# A helical minibinder against 4-hydroxybenzoyl-CoA thioesterase

A proline in a surface loop is the most distinctive residue of this site on 4-hydroxybenzoyl-CoA thioesterase from Pseudomonadota. Its nonpolar ring follows an aspartate, with a phenylalanine a few residues away on either side. A 63-residue minibinder was edited against this surface, and each step was compared with the best design so far, the incumbent. All structures and outcomes were computed by prediction, and none was measured in an assay.

Target sequence: MSHFAMQQKVLFQHCDPAGIVFYPRYFEMINAVVEQWFEESLNESFAAIIVAGDGVPTRRIDTDFPRPSRLGETLTFTLDVARLGRSSLDLRIAATCGGEARLNAELTLVRIARADGRPKPWPDAIVDVIESLPASPLGSSLSSSFNKEPSHGKG

Starting binder: SGDYLSKEEMYRVIDKMAAKYPGGEAERQQMRRSLRKKVDENYDEIKKNPISEKLMREILAED

A model of the two together, with the target as the first chain:
């Protein structure tokens, strides 16, 4: 059971002339998922963060596109928290269509003060919400760019 | 190779796709404008997608 989910329909504005999602438009869709999660689940909208003089830039994003998405399809985006740092937040985002994988993304966000660009800690209210989230389903937690070590055989 | 679709060919694909779009005429014209702008700004990236290229060539061949 994912920490957050929302659906987004593939519109012509997302597509190239063949009706296939043009890959930079996925990043707009990913950002919409993160923004909606902050507002609905963390109770701190991006607008409120900006008014507070802060920002939450993406420091890193790693994406994989297993299959193309087409005009008119509805994508189910899921978001799971992988790790909460003092000023950082690692997220896994996936998009599926009818259960078929269309996008996998791993993101790192950093909370900053906009005045000087320096990291600042997440507010306690956000930390409390995130630490109360249930464990993400694991299925097979195959590979992750966040925390991978070489395996060693044991005889 | 020199097999990439030209911008003009992609504009023709756009016209054919917009003609099939089930919305109203205003929506079809907005679709044309949006897709032409994308082609104009991102031609080098769009032309390299082999799945899109195959589909666009199929659309062009319908005539």
């Amino acid at each position: 059971m994912s920490h957050f989910a929302m659906q987004q329909k593939v519109l012509f504005q997302h597509c190239d002339p063949a009706g296939i999602v043009f890959y930079p438009r996925y990043f707009e869709m990913i950002n919409a998922v993160v923004e909606q999660w902050f507002e609905e689940s963390l109770n701190e909208s991006f607008a409120a963060i900006i008014v507070a003089g802060d920002g939450v830039p993406t420091r890193r994003i790693d994406t994989d596109f297993p299959r193309p998405s087409r005009l008119g399809e509805t994508l189910t985006f899921t978001l799971d928290v992988a790790r909460l740092g003092r000023s950082s937040l690692d997220l896994r985002i996936a998009a599926t269509c009818g259960g078929e994988a269309r996008l996998n993304a791993e993101l790192t966000l950093v909370r900053i003060a906009r005045a000087d660009g320096r990291p600042k800690p997440w507010p306690d209210a956000i930390v409390d919400v995130i630490e109360s989230l249930p464990a993400s389903p694991l299925g097979s937690s195959l590979s992750s760019s966040f925390n991978k070590e070489p395996s060693h055989g044991k005889g | 190779s020199g097999d990439y679709l030209s911008k003009e060919e992609m504009y023709r694909v756009i016209d054919k796709m917009a003609a099939k779009y089930p919305g109203g005429e205003a929506e079809r014209q907005q679709m044309r404008r949006s897709l032409r702008k994308k082609v104009d700004e991102n031609y080098d990236e769009i032309k390299k997608n082999p799945i899109s290229e195959k589909l666009m060539r199929e659309i062009l061949a319908e005539d």

In the starting model, all three binder helices met the target loop around P17. Helix 2 also stretched between target F12 and F22, while helix 3 reached target P68.

## Helix 3 and the middle of helix 2

The I51S variant of the binder was predicted to lose affinity. In helix 3, I51 had rested against target P68, and with serine no reliable complex was obtained. A small hydroxyl side chain is presumably a poor substitute for isoleucine against a proline ring.

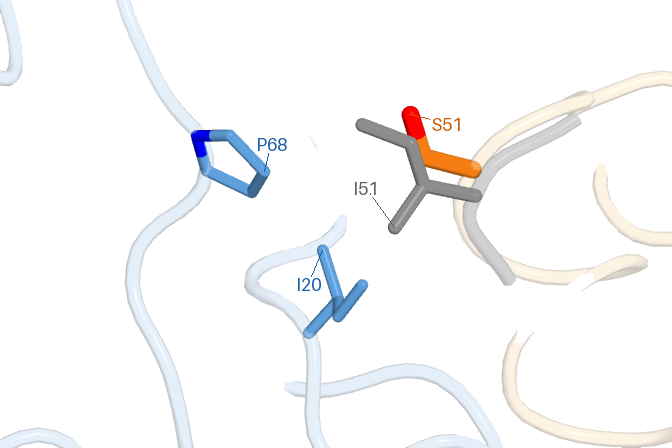
Binder edit I51S near target I20 and P68, with the old side chain in gray, the new one in orange and target residues in blue. Dashes in these pictures mark polar contacts in a single prediction; the discussion ignores those that don't recur across predictions.

L35H, in helix 2, was a probable impairment to binding. The leucine had lain against target D16, whereas the histidine variant could not be placed with confidence. Although histidine can pair with aspartate, its rigid, polar ring may have been ill suited to the largely nonpolar surroundings.

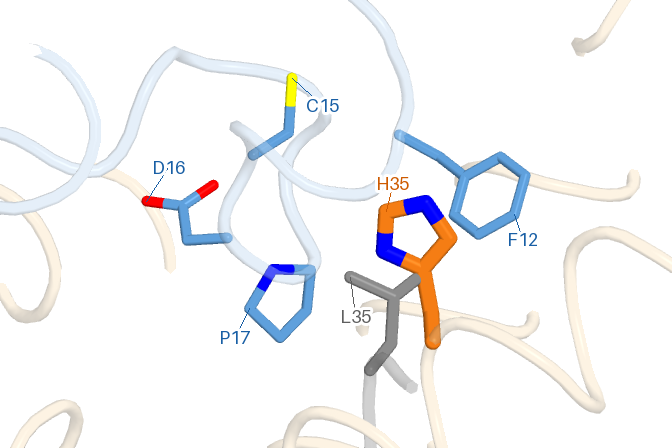
Binder edit L35H with target F12, C15, D16 and P17.

K38N outperformed the incumbent by a wide margin in the prediction and was carried forward. In helix 2, K38 had hydrogen-bonded to the backbone of target Q13, but it held a positive charge close to target R25. Asparagine kept that bond and added bonds to the target's C15 backbone and to R25 itself. Binder M10 also settled against target P17, and binder L35 against target C15. The likely explanation was that a neutral amide, able to donate and accept hydrogen bonds, removed the repulsion while still satisfying the backbone.

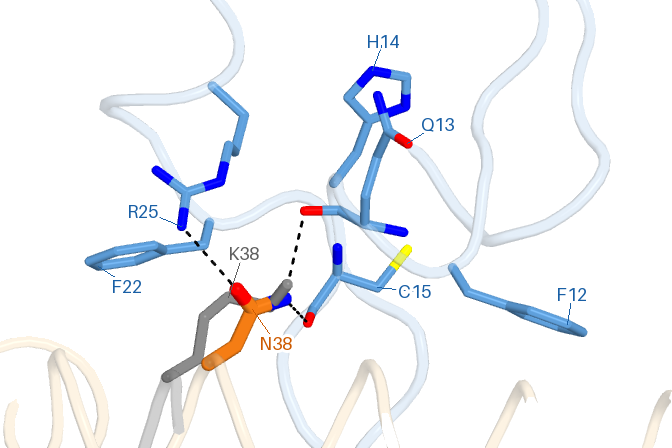
Binder edit K38N with target F12, Q13, H14, C15, F22 and R25.

## The flanking phenylalanines

The variant combining M31F and S52Y was predicted to lose much of its affinity. Binder M31, in helix 2, had packed against target F12, and binder S52, in helix 3, had hydrogen-bonded to target D16. No dependable binding arrangement emerged with the aromatic replacements. Either ring could have crowded the interface, and their effects could not be separated.

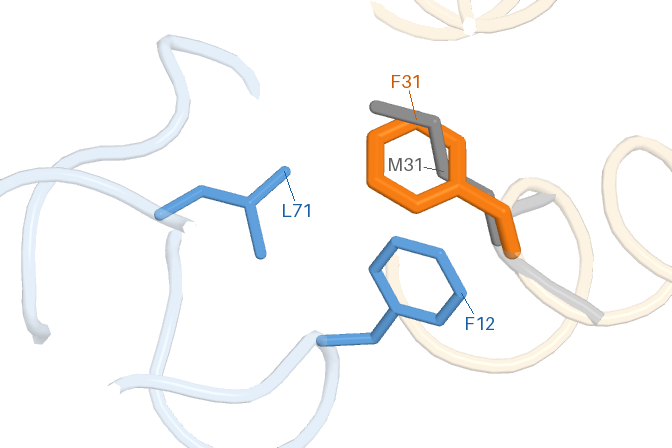
Binder edit M31F near target F12 and L71, with the variant laid onto the earlier design's pose.

Y21P together with N42D was a probable severe impairment. The binder's loop residue Y21 had touched target F12, and its helix 2 residue N42 had touched target F22, but the variant's placement was uncertain. Proline removes an aromatic surface and restricts the backbone, while aspartate brings a charge next to a nonpolar ring. Either could have been responsible.

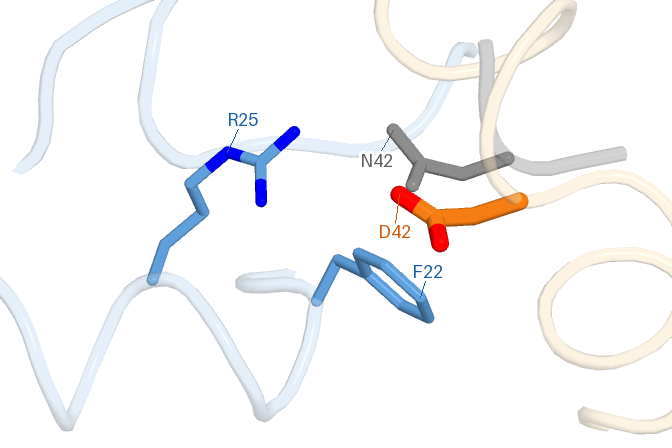
Binder edit N42D with target F22 and R25.

M31Y alone fell far below the incumbent in the prediction. Tyrosine retained the contact with target F12 and reached target L71, as did binder Y21, while binder L35 gained a contact with target D16. However, binder N38 lost its bond to the backbone of target Q13. The bulky ring may have shifted helix 2 enough to disturb that bond, at a cost the added packing did not repay.

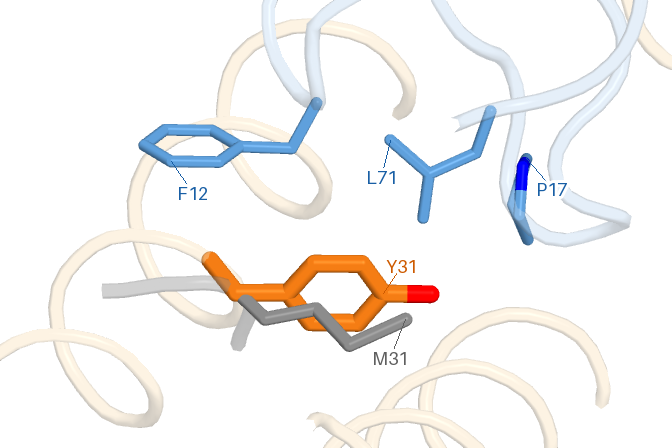
Binder edit M31Y with target F12, P17 and L71.

The M31L variant was also predicted to lose affinity. Leucine still met target F12, and binder N38 gained packing against target F22, but its bond to the target's Q13 backbone again disappeared. Similar size and hydrophobicity were apparently not enough to reproduce the fit of methionine.

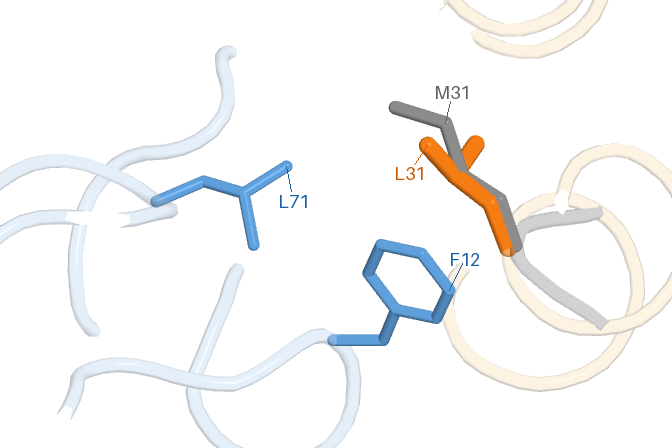
Binder edit M31L with target F12 and L71.

## Target P17 and the neighbouring F12

M10F, in helix 1, was a probable impairment. Phenylalanine lay against target P17 as methionine had, and binder E45 acquired a hydrogen bond to target Y23. These contacts did not account for the decline.

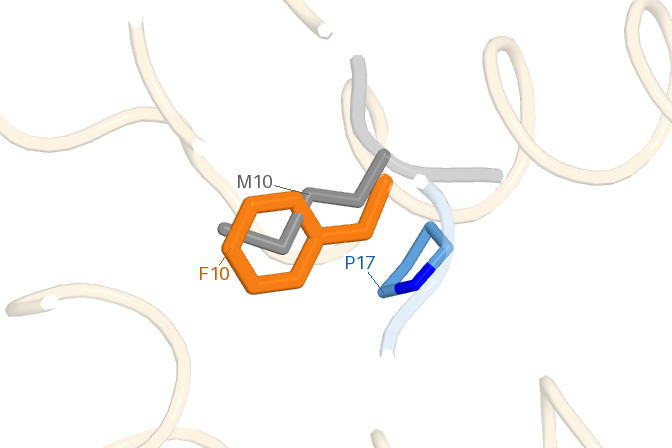
Binder edit M10F with target P17.

M31I underperformed the incumbent in the prediction. Isoleucine preserved the packing on target F12, but binder L35 left target C15, and binder N38 lost its bond to the target's Q13 backbone. Tyrosine, leucine and isoleucine at position 31 had now each broken that bond. This suggested that the unbranched, flexible methionine could fit beside F12 without displacing the rest of helix 2.

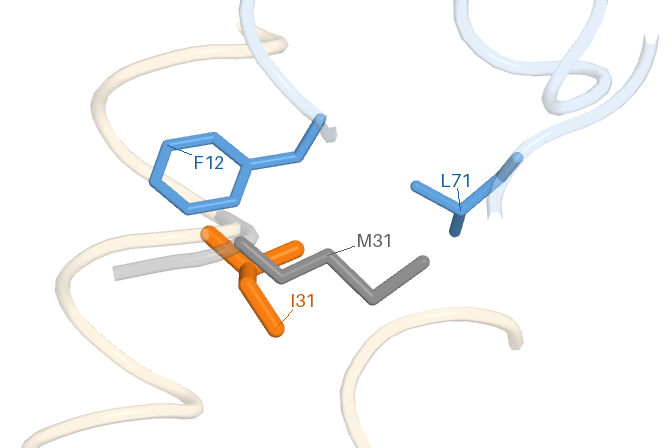
Binder edit M31I with target F12 and L71.

The M17I variant was predicted to lose affinity sharply. In helix 1, M17 had only grazed target P17, A18 and G19. Isoleucine kept just the faint contact with P17, and binder Q30 came away from target F12. Such small changes explained the size of the loss poorly, although the shorter, branched side chain may have altered how the binder's helices fitted together.

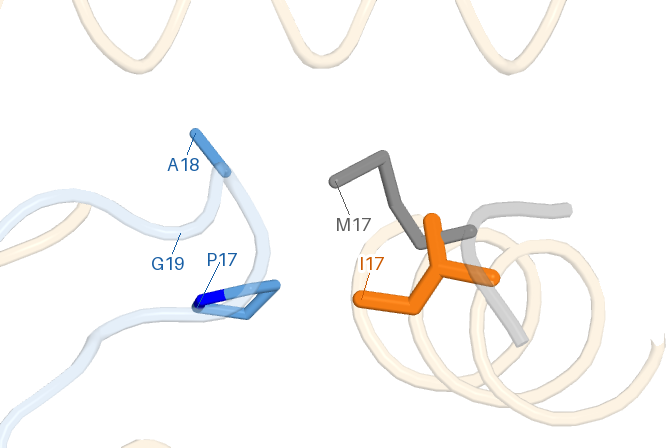
Binder edit M17I with target P17, A18 and G19.

I14G, also in helix 1, was a probable major impairment. Isoleucine had packed against target P17, which glycine scarcely reached, and binder M10 lost its hold on the same ring. Binder L35 moved onto target P17 and binder Y21 onto target L71, without making up the deficit. Glycine probably both uncovered part of the proline and made the helix less stable.

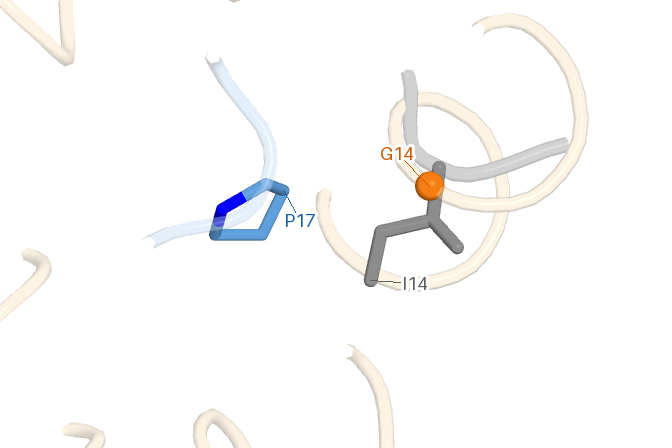
Binder edit I14G with target P17.

## The surface around target F22

The pair E45Y and M56I ranked far beneath the incumbent in the prediction. In helix 2, position 45 exchanged its contact with target F22 for packing on target Y23 and P24. In helix 3, isoleucine kept the contacts of M56 with target P17 and A18, and binder L35 additionally met target F12. The contacts offered no clear cause, and neither edit could be blamed individually.

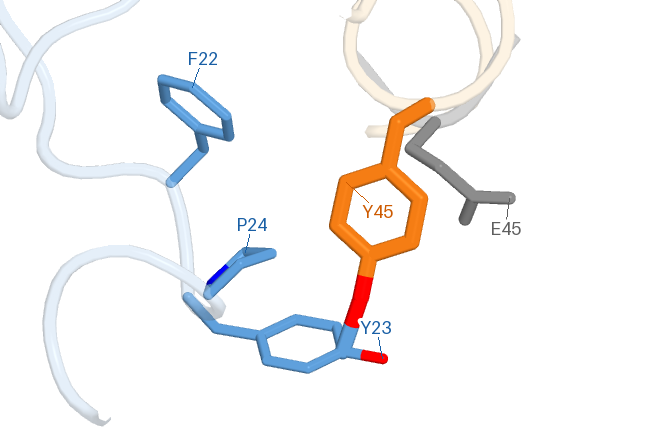
Binder edit E45Y with target F22, Y23 and P24.

The N38Q variant was predicted to gain affinity and became the incumbent. Glutamine maintained the bonds to the backbone of target Q13 and C15, gave up the bond to target R25, and packed against target F22. Its extra methylene may have supplied useful nonpolar contact. A direct bond to R25 thus appeared dispensable when the side chain stayed neutral and engaged the backbone.

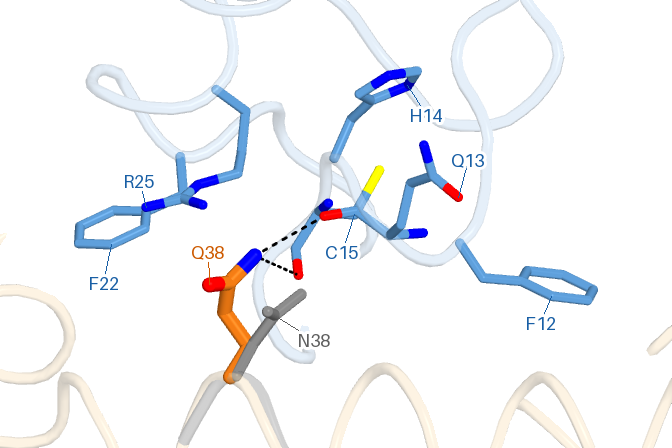
Binder edit N38Q with target F12, Q13, H14, C15, F22 and R25.

## The periphery

E27S was probably neutral for binding and was not retained. Glutamate and serine at this helix 2 position both merely brushed target F12, so neither length nor charge seemed to matter much there.

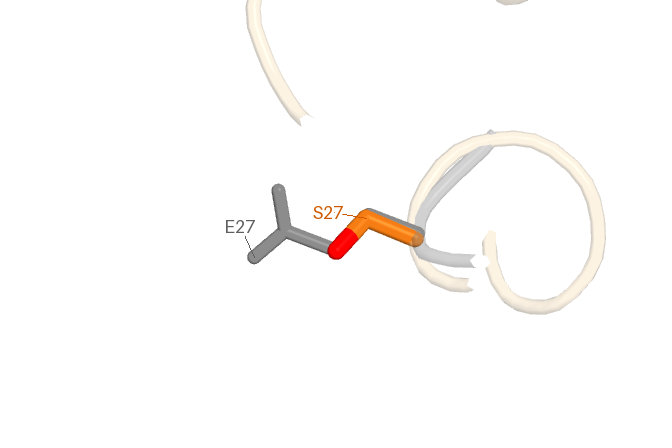
Binder edit E27S, with no target residue close enough to be drawn.

E53M roughly matched the incumbent in the prediction and was likewise set aside. Neither side chain at this helix 3 position made lasting contact with the target, which presumably left the added hydrophobic surface with nothing to cover.

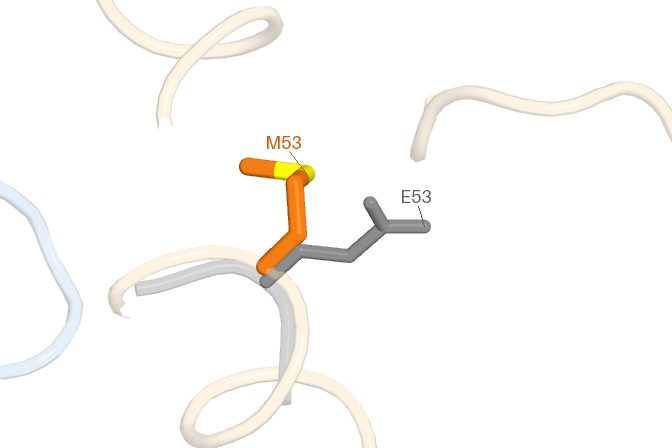
Binder edit E53M, with no target residue close enough to be drawn.

## The binding face of helix 2

The L35M variant was predicted to keep about the same affinity and was not adopted. Leucine's packing on target C15 gave way to light contacts with target F12, C15, D16, P17, G19 and L71, and binder Q38 lost its bond to the target's C15 backbone. The diffuse contacts may have offset that loss. Taken with the histidine result, this suggested a preference for a nonpolar, non-aromatic side chain at position 35.

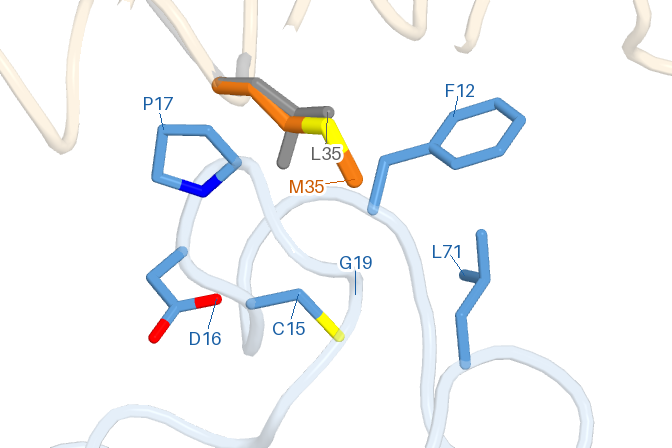
Binder edit L35M with target F12, C15, D16, P17, G19 and L71.

M31F combined with L55A was a probable severe impairment. Binder M31 had met target F12, and binder L55, in helix 3, had covered target A18 and I20. The variant yielded no trustworthy complex. A ring at position 31 was already suspect from the tyrosine result, but alanine also removed nonpolar bulk, so the cause remained unresolved.

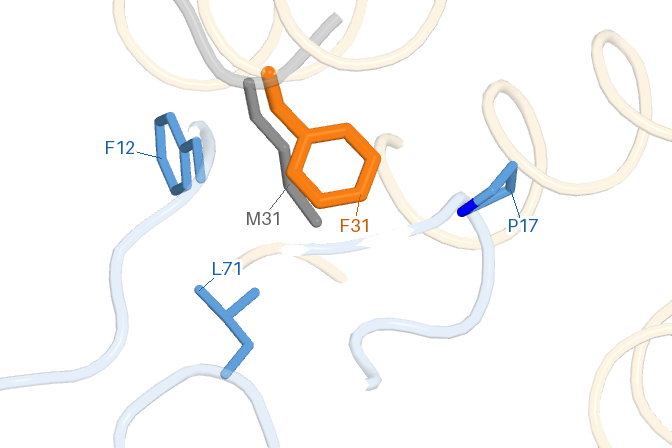
Binder edit M31F with target F12, P17 and L71.

Q38N together with E45I outperformed the incumbent in the prediction, and both edits were kept. Asparagine bonded to the backbone of target F12 as well as Q13 and C15, recovered the bond to target R25, and retained the packing on target F22. Position 45 moved from target F22 onto Y23 and P24, and binder L35 gained contact with target F12.

This variant differed from the earlier K38N incumbent only by E45I, and it surpassed the glutamine design that had displaced that incumbent. The comparison pointed to a benefit from isoleucine, plausibly because a compact nonpolar group suited the tyrosine and proline rings. Glutamine at position 38 was never tested alongside it.

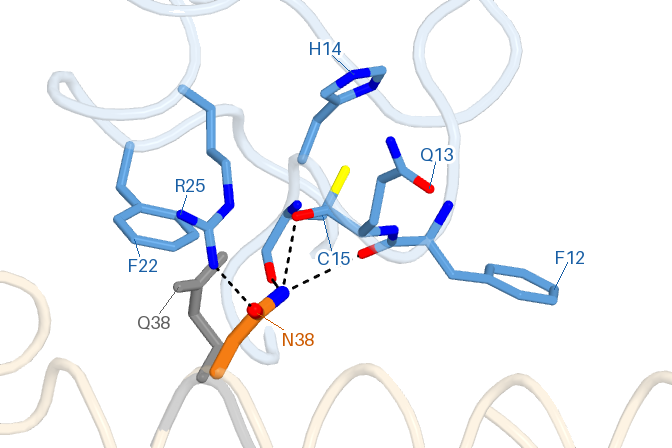
Binder edit Q38N with target F12, Q13, H14, C15, F22 and R25.

## What the target asks of a binder

The best design overall carried K38N and E45I relative to the start. It was predicted to bind far better than the starting binder, with a confidently modelled interface.

Final binder: SGDYLSKEEMYRVIDKMAAKYPGGEAERQQMRRSLRKNVDENYDIIKKNPISEKLMREILAED

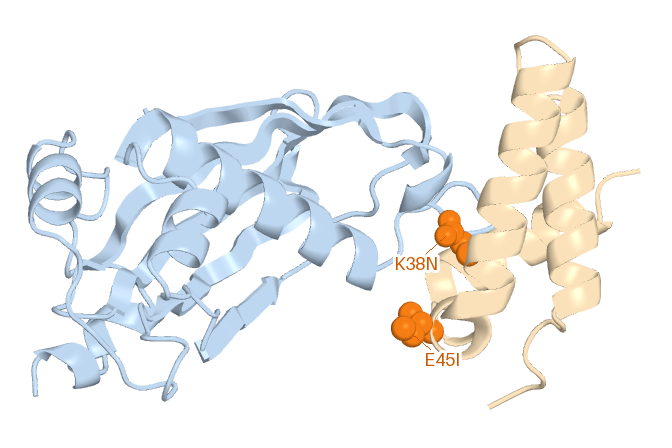
The whole final complex, with the target in pale blue, the binder in pale orange and side chains that differ from the start as orange spheres.

The predictions favored a neutral amide at binder position 38, bonded to the target backbone around Q13 and C15, within a mostly nonpolar interface. They favored keeping binder I14 and M10 against target P17, binder M17 nearby, and the flexible binder M31 against target F12. Leucine or methionine suited binder position 35, and isoleucine suited both position 45, against target Y23 and P24, and position 51, against target P68. Binder Y21, N42, S52, L55 and M56 were changed only in unfavorable pairs, so their individual requirements remained open. Binder positions 27 and 53 tolerated the edits tried.

The predictions disfavored a positive charge beside target R25, rings at binder positions 10, 31 and 35, branched replacements for binder M17 and M31, and the loss of nonpolar bulk against either target proline, P17 or P68.